# Side-chain replacements in a minibinder against a DCN1-like protein

This site on a DCN1-like protein from jawed vertebrates (Gnathostomata) posed a largely polar problem. Its loops offered charged side chains and exposed backbone groups, for which a binder had to compete with water, while a helix near the target's N-terminus offered a separate hydrophobic surface. All structures and binding outcomes described here were computed, and none was measured.

Target sequence: MPISGHSLTGLQQFHFFVLVFLIPSVGSLRSCSSSDCFSKVMPPRKKRRPAAGDDLSAKKSRHDGMYRKYDSTRIKAEEEEVFSSKRCLEWFYEYAGTDDIVGPEGMEKFCEDIGVEPENVVMLVLAWKLDAQNMGYFTLQEWLKGMTSLQCDTTEKLRNSLDYLRSLLNEPANFKLIYRYAFDFAREKDQRSLDINTAKCMLGLLLGKAWSLFPVFHQFLEQSKYKVINKDQWCNVLEFSRTINLDLSNYDEDGAWPVLLDEFVEWYKGKQMT

Starting design, a 75-residue minibinder: GIEEVLEKFLEQMRELGEEYAKKLEEVEDDPEKYEKAMKEMMDEAMKIFKKFMMKVEEELQDEEERRRRERKLER

In the starting model, the binder's second helix made most of the interface. Its E58, E59 and D62 formed salt bridges with target R192, and its R68, R69 and K72 paired with target E263, D232 and D262, respectively. Binder Q61 and E65 hydrogen-bonded to the target backbone, while binder M13, M46 and F49 rested against the hydrophobic stretch. Each trial made one or more replacements in the best design so far and was compared with that design.

1. L16Y/M42F was predicted to be tolerated, with no advantage over the starting design. Position 16, in the binder's first helix, had no lasting target contact as either leucine or tyrosine. In the second helix, M42 had only grazed target F14 and V18, whereas the phenylalanine settled against target F21 in a shifted pose. Aromatic rings generally pack well together, but the double replacement brought no net benefit and was not kept.

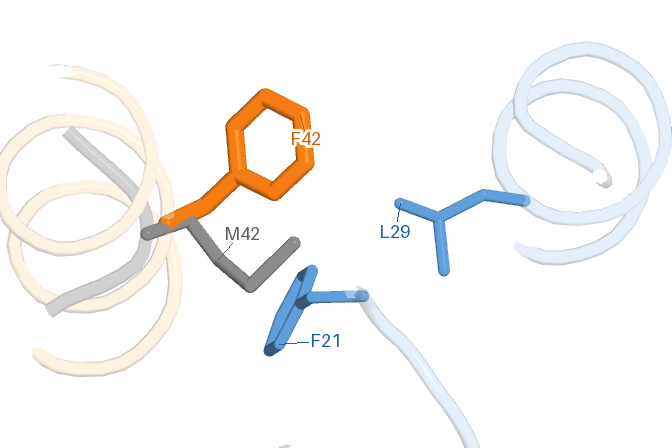
M42F near target F21 and L29, with the old binder laid onto the new pose, the old side chain in gray, the new one in orange and target residues in blue. Dashes in these pictures mark polar contacts in a single prediction; the description keeps to bonds found in a majority of the models.

2. E15W/L24I performed about as well in silico as the starting design. Neither of these first-helix positions engaged the target consistently, before or after. The added aromatic surface and the altered branching presumably had no partner to act on, and the starting design remained in place.

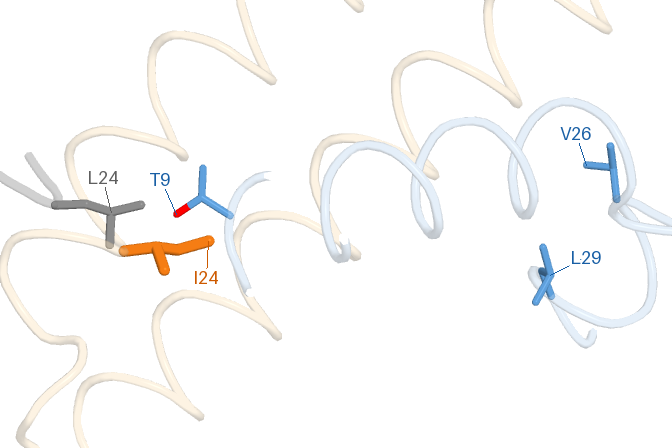
L24I, shown with target T9, V26 and L29.

3. D62E gave neither a predicted gain nor a loss. In the binder's second helix, aspartate had formed a salt bridge with target R192 and a hydrogen bond with target N230. Glutamate, longer by a methylene group, preserved the salt bridge but gave up that hydrogen bond, and binder E58 lost one to target S193. This suggested that charge mattered more at position 62 than exact reach. The replacement was not carried forward.

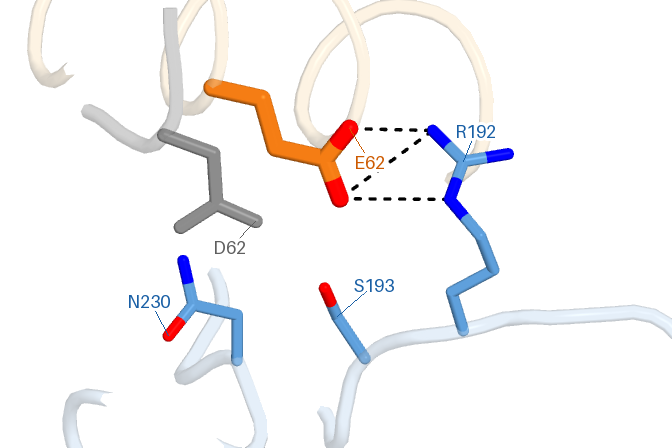
D62E beside target R192, S193 and N230.

4. E11D/E25L left predicted binding essentially unchanged. One replacement shortened an acidic side chain in the first helix, and the other exchanged an acid there for a hydrophobic residue. The pose moved, but neither position held a target contact in either design, which probably accounted for the neutral result. Both were set aside.

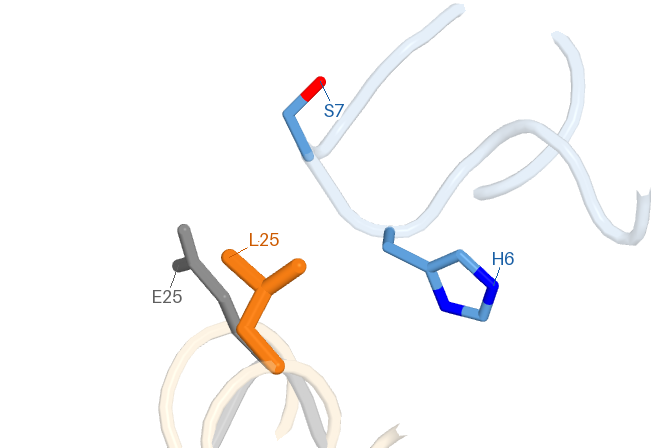
E25L with target H6 and S7, the old binder overlaid on the new pose.

5. E44W/E57A outperformed the starting design in silico. Both positions lay in the second helix. Residue 44 had no persistent target contact before or after, and alanine at 57 leaned on target K227 as glutamate had. As the pose shifted, binder K51 came against target D190, and binder Q61 stopped packing against target V228. These contacts did not readily explain the gain. Alanine may have stabilized the helix or eased its approach to the loop, but neither replacement was tried alone, so neither could take the credit. This variant became the best design so far.

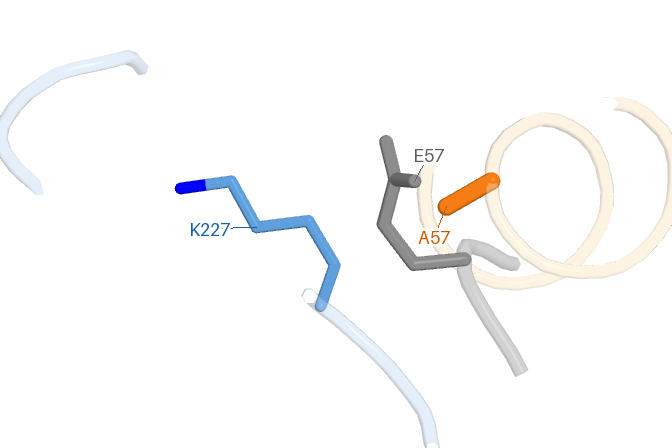
E57A next to target K227.

6. G17L/Y34K was predicted to be neutral relative to the E44W/E57A design. G17, in the first helix, had brushed target F14, yet the larger leucine found no regular partner. Position 34, in the second helix, lacked one as both tyrosine and lysine. The added hydrophobic bulk at 17 thus produced no new packing against the target, and the pair was dropped.

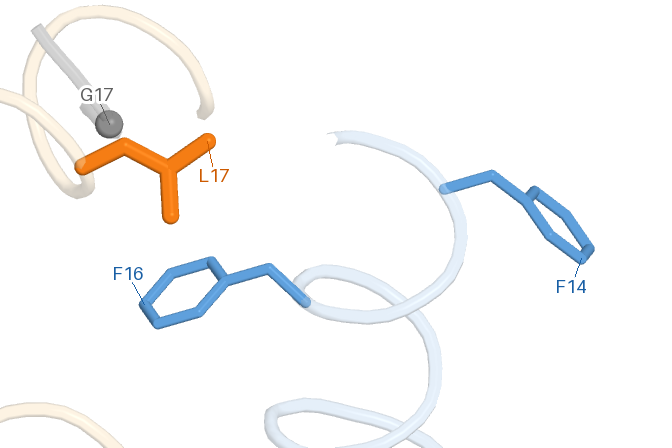
G17L, shown with target F14 and F16.

7. E58D/R69I brought a predicted loss. Binder E58 had lain along target Q191, R192 and S193, hydrogen-bonding to the backbone of the latter two. Aspartate retained the R192 salt bridge and a hydrogen bond to S193, but lost the backbone bonds and some packing, apparently because it was too short. Further along the second helix, isoleucine could not replace the hydrogen bond from R69 to the backbone of target A256. The binder also adopted a different pose. Either replacement could have caused the loss, and neither was kept.

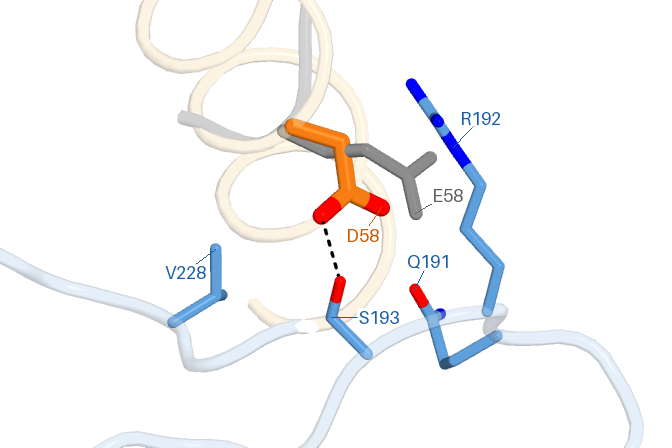
E58D among target Q191, R192, S193 and V228, with the old binder superimposed on the new pose.

8. E28F made no appreciable difference in silico. This binder loop position formed no stable contact with the target as glutamate or as phenylalanine, so the ring probably had no target surface to bury itself against. E44W/E57A remained the best design so far.

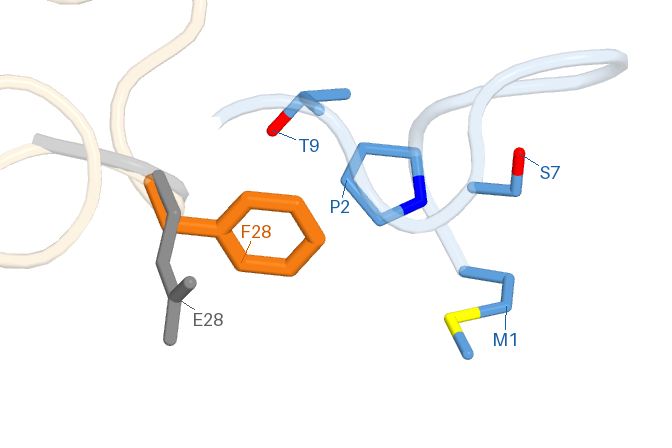
E28F, shown with target M1, P2, S7 and T9.

9. E58D/R69L underperformed the best design so far in silico and was discarded. Aspartate again held the salt bridge to target R192 without bonding to the loop backbone, and leucine could not supply the bond to target A256. Binder D62 lost its hydrogen bond to target N230, and binder K55 and K72 lost some packing. New contacts from binder A57 to target V228, and from K72 to the backbone of target E253, evidently did not compensate. Together with trial 7, this pointed to a need for long polar side chains at 58, 69 or both.

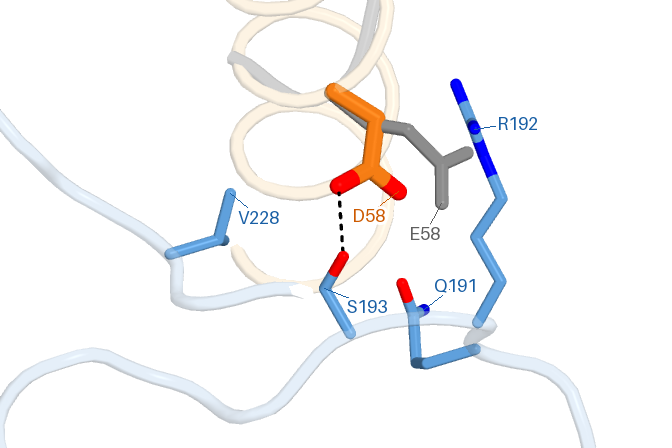
E58D with target Q191, R192, S193 and V228, the old binder placed on the new pose.

10. D29S/D62L was predicted to be severely damaging. Binder loop position 29 had no sustained target contact in either form. Leucine at 62 gave up both the salt bridge to target R192 and the hydrogen bond to target N230, and nearby binder E58 lost its packing against target Q191 and R192. Since glutamate at 62 had been tolerated without the N230 bond, removal of the negative charge was the likeliest cause, although a contribution from D29S could not be excluded. The pair was not kept.

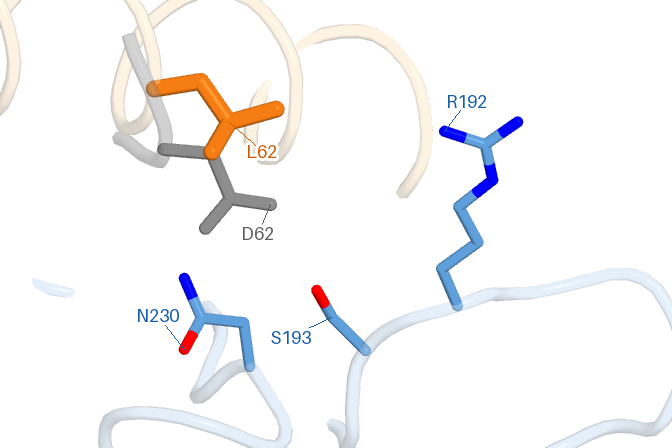
D62L beside target R192, S193 and N230.

11. G17L, this time alone, matched the best design so far in silico. As in trial 6, glycine's glancing contact with target F14 disappeared and leucine established nothing durable in its place. The position appeared to accept a larger side chain without profiting from it, and glycine was retained.

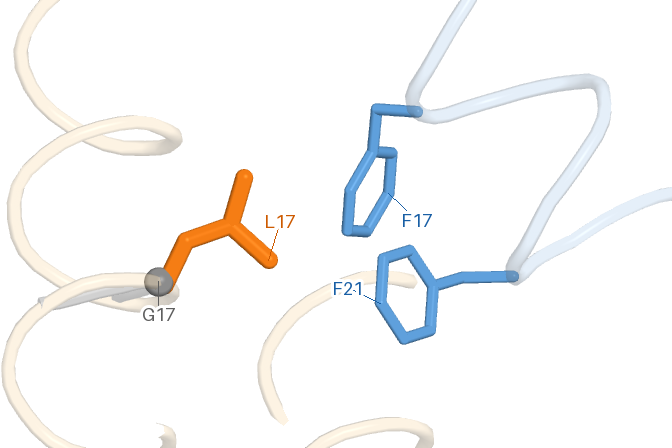
G17L with target F17 and F21, the old binder overlaid on the new pose.

12. M54H produced a predicted gain. In the E44W/E57A design, this second-helix methionine had rested against target D195. Histidine nestled among target Q191, S193, L194, D195 and V228, hydrogen-bonding to Q191 and to the backbone of S193. Its compact ring can both donate and accept hydrogen bonds, which probably suited this polar niche better than methionine's thioether. Nearby, binder A57 gained contact with target V228 and the backbone of binder E58 bonded to target R192, although binder K55 and E58 lost some packing. M54H was carried forward with E44W/E57A.

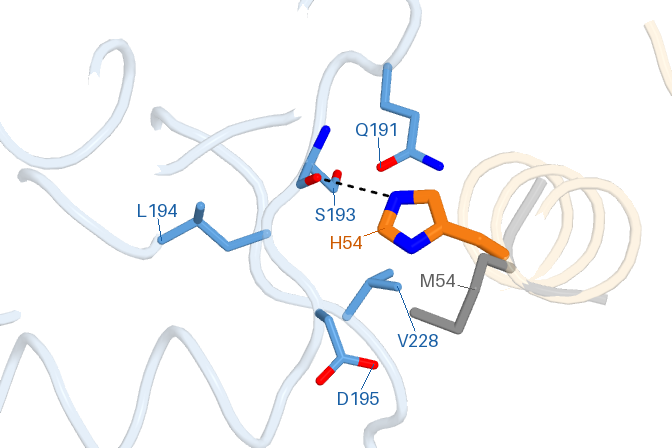
M54H among target Q191, S193, L194, D195 and V228.

13. G17Y was predicted to be tolerated but no improvement on E44W/M54H/E57A. Glycine had no consistent target contact in that design, whereas tyrosine lay against target L11 and F14. Meanwhile, target F21 exchanged its contact with binder M42 for contacts with binder M46 and F49. The hydrophobic packing may have been rearranged more than improved, and the replacement was not adopted.

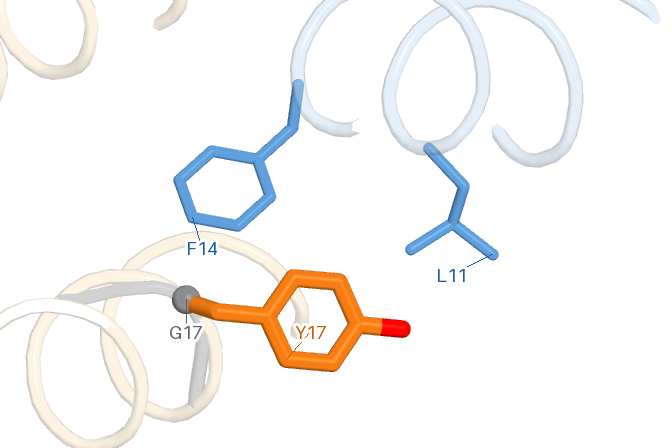
G17Y next to target L11 and F14.

14. K51H had no clear effect on predicted binding. The second-helix lysine had formed a salt bridge with target D190. Histidine instead sat against target D190 and Q191 and hydrogen-bonded to the latter, while the shifted pose brought binder K55 close to the like charge of target R192. These changes plausibly offset one another, and lysine was retained.

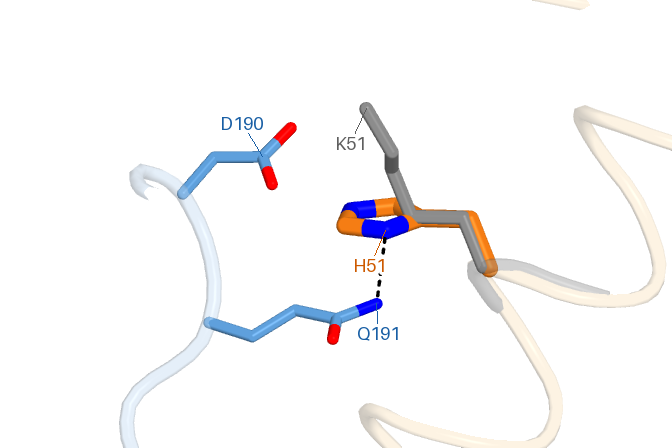
K51H beside target D190 and Q191.

The best design overall was E44W/M54H/E57A. It far outperformed the starting design in silico, and its interface was predicted with confidence.

Final sequence: GIEEVLEKFLEQMRELGEEYAKKLEEVEDDPEKYEKAMKEMMDWAMKIFKKFMHKVAEELQDEEERRRRERKLER

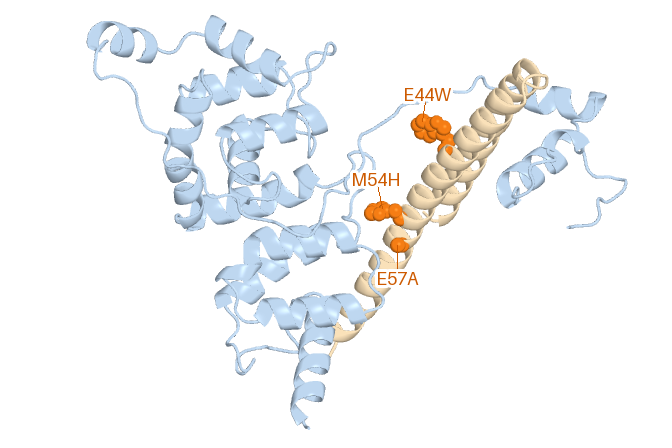
The whole final complex, with the target in pale blue, the binder in pale orange and the side chains changed by E44W/M54H/E57A as orange spheres.

The predictions favored a binder helix that matched the target's charges and hydrogen-bonded to its loop backbone. The clearest single preference was for histidine over methionine at binder position 54, facing the target loop from Q191 to D195. Target R192 was best served by glutamate at binder position 58 and either acid at 62. Alanine at 57 and tryptophan at 44 were favored as a pair. The modelled interface also used binder Q61 and E65 for backbone hydrogen bonds, E59 for a further salt bridge to target R192, and binder K51, R68, R69 and K72 to meet the target's acids, although most of these were never varied.

The predictions argued against a hydrophobic residue at binder position 62, and against shortening E58 while making position 69 aliphatic, with both cautions resting on double replacements. Binder F9 and M42 covered target L19 and F21, but extra aromatic bulk toward that surface brought no predicted benefit, nor did trials confined to positions outside the interface.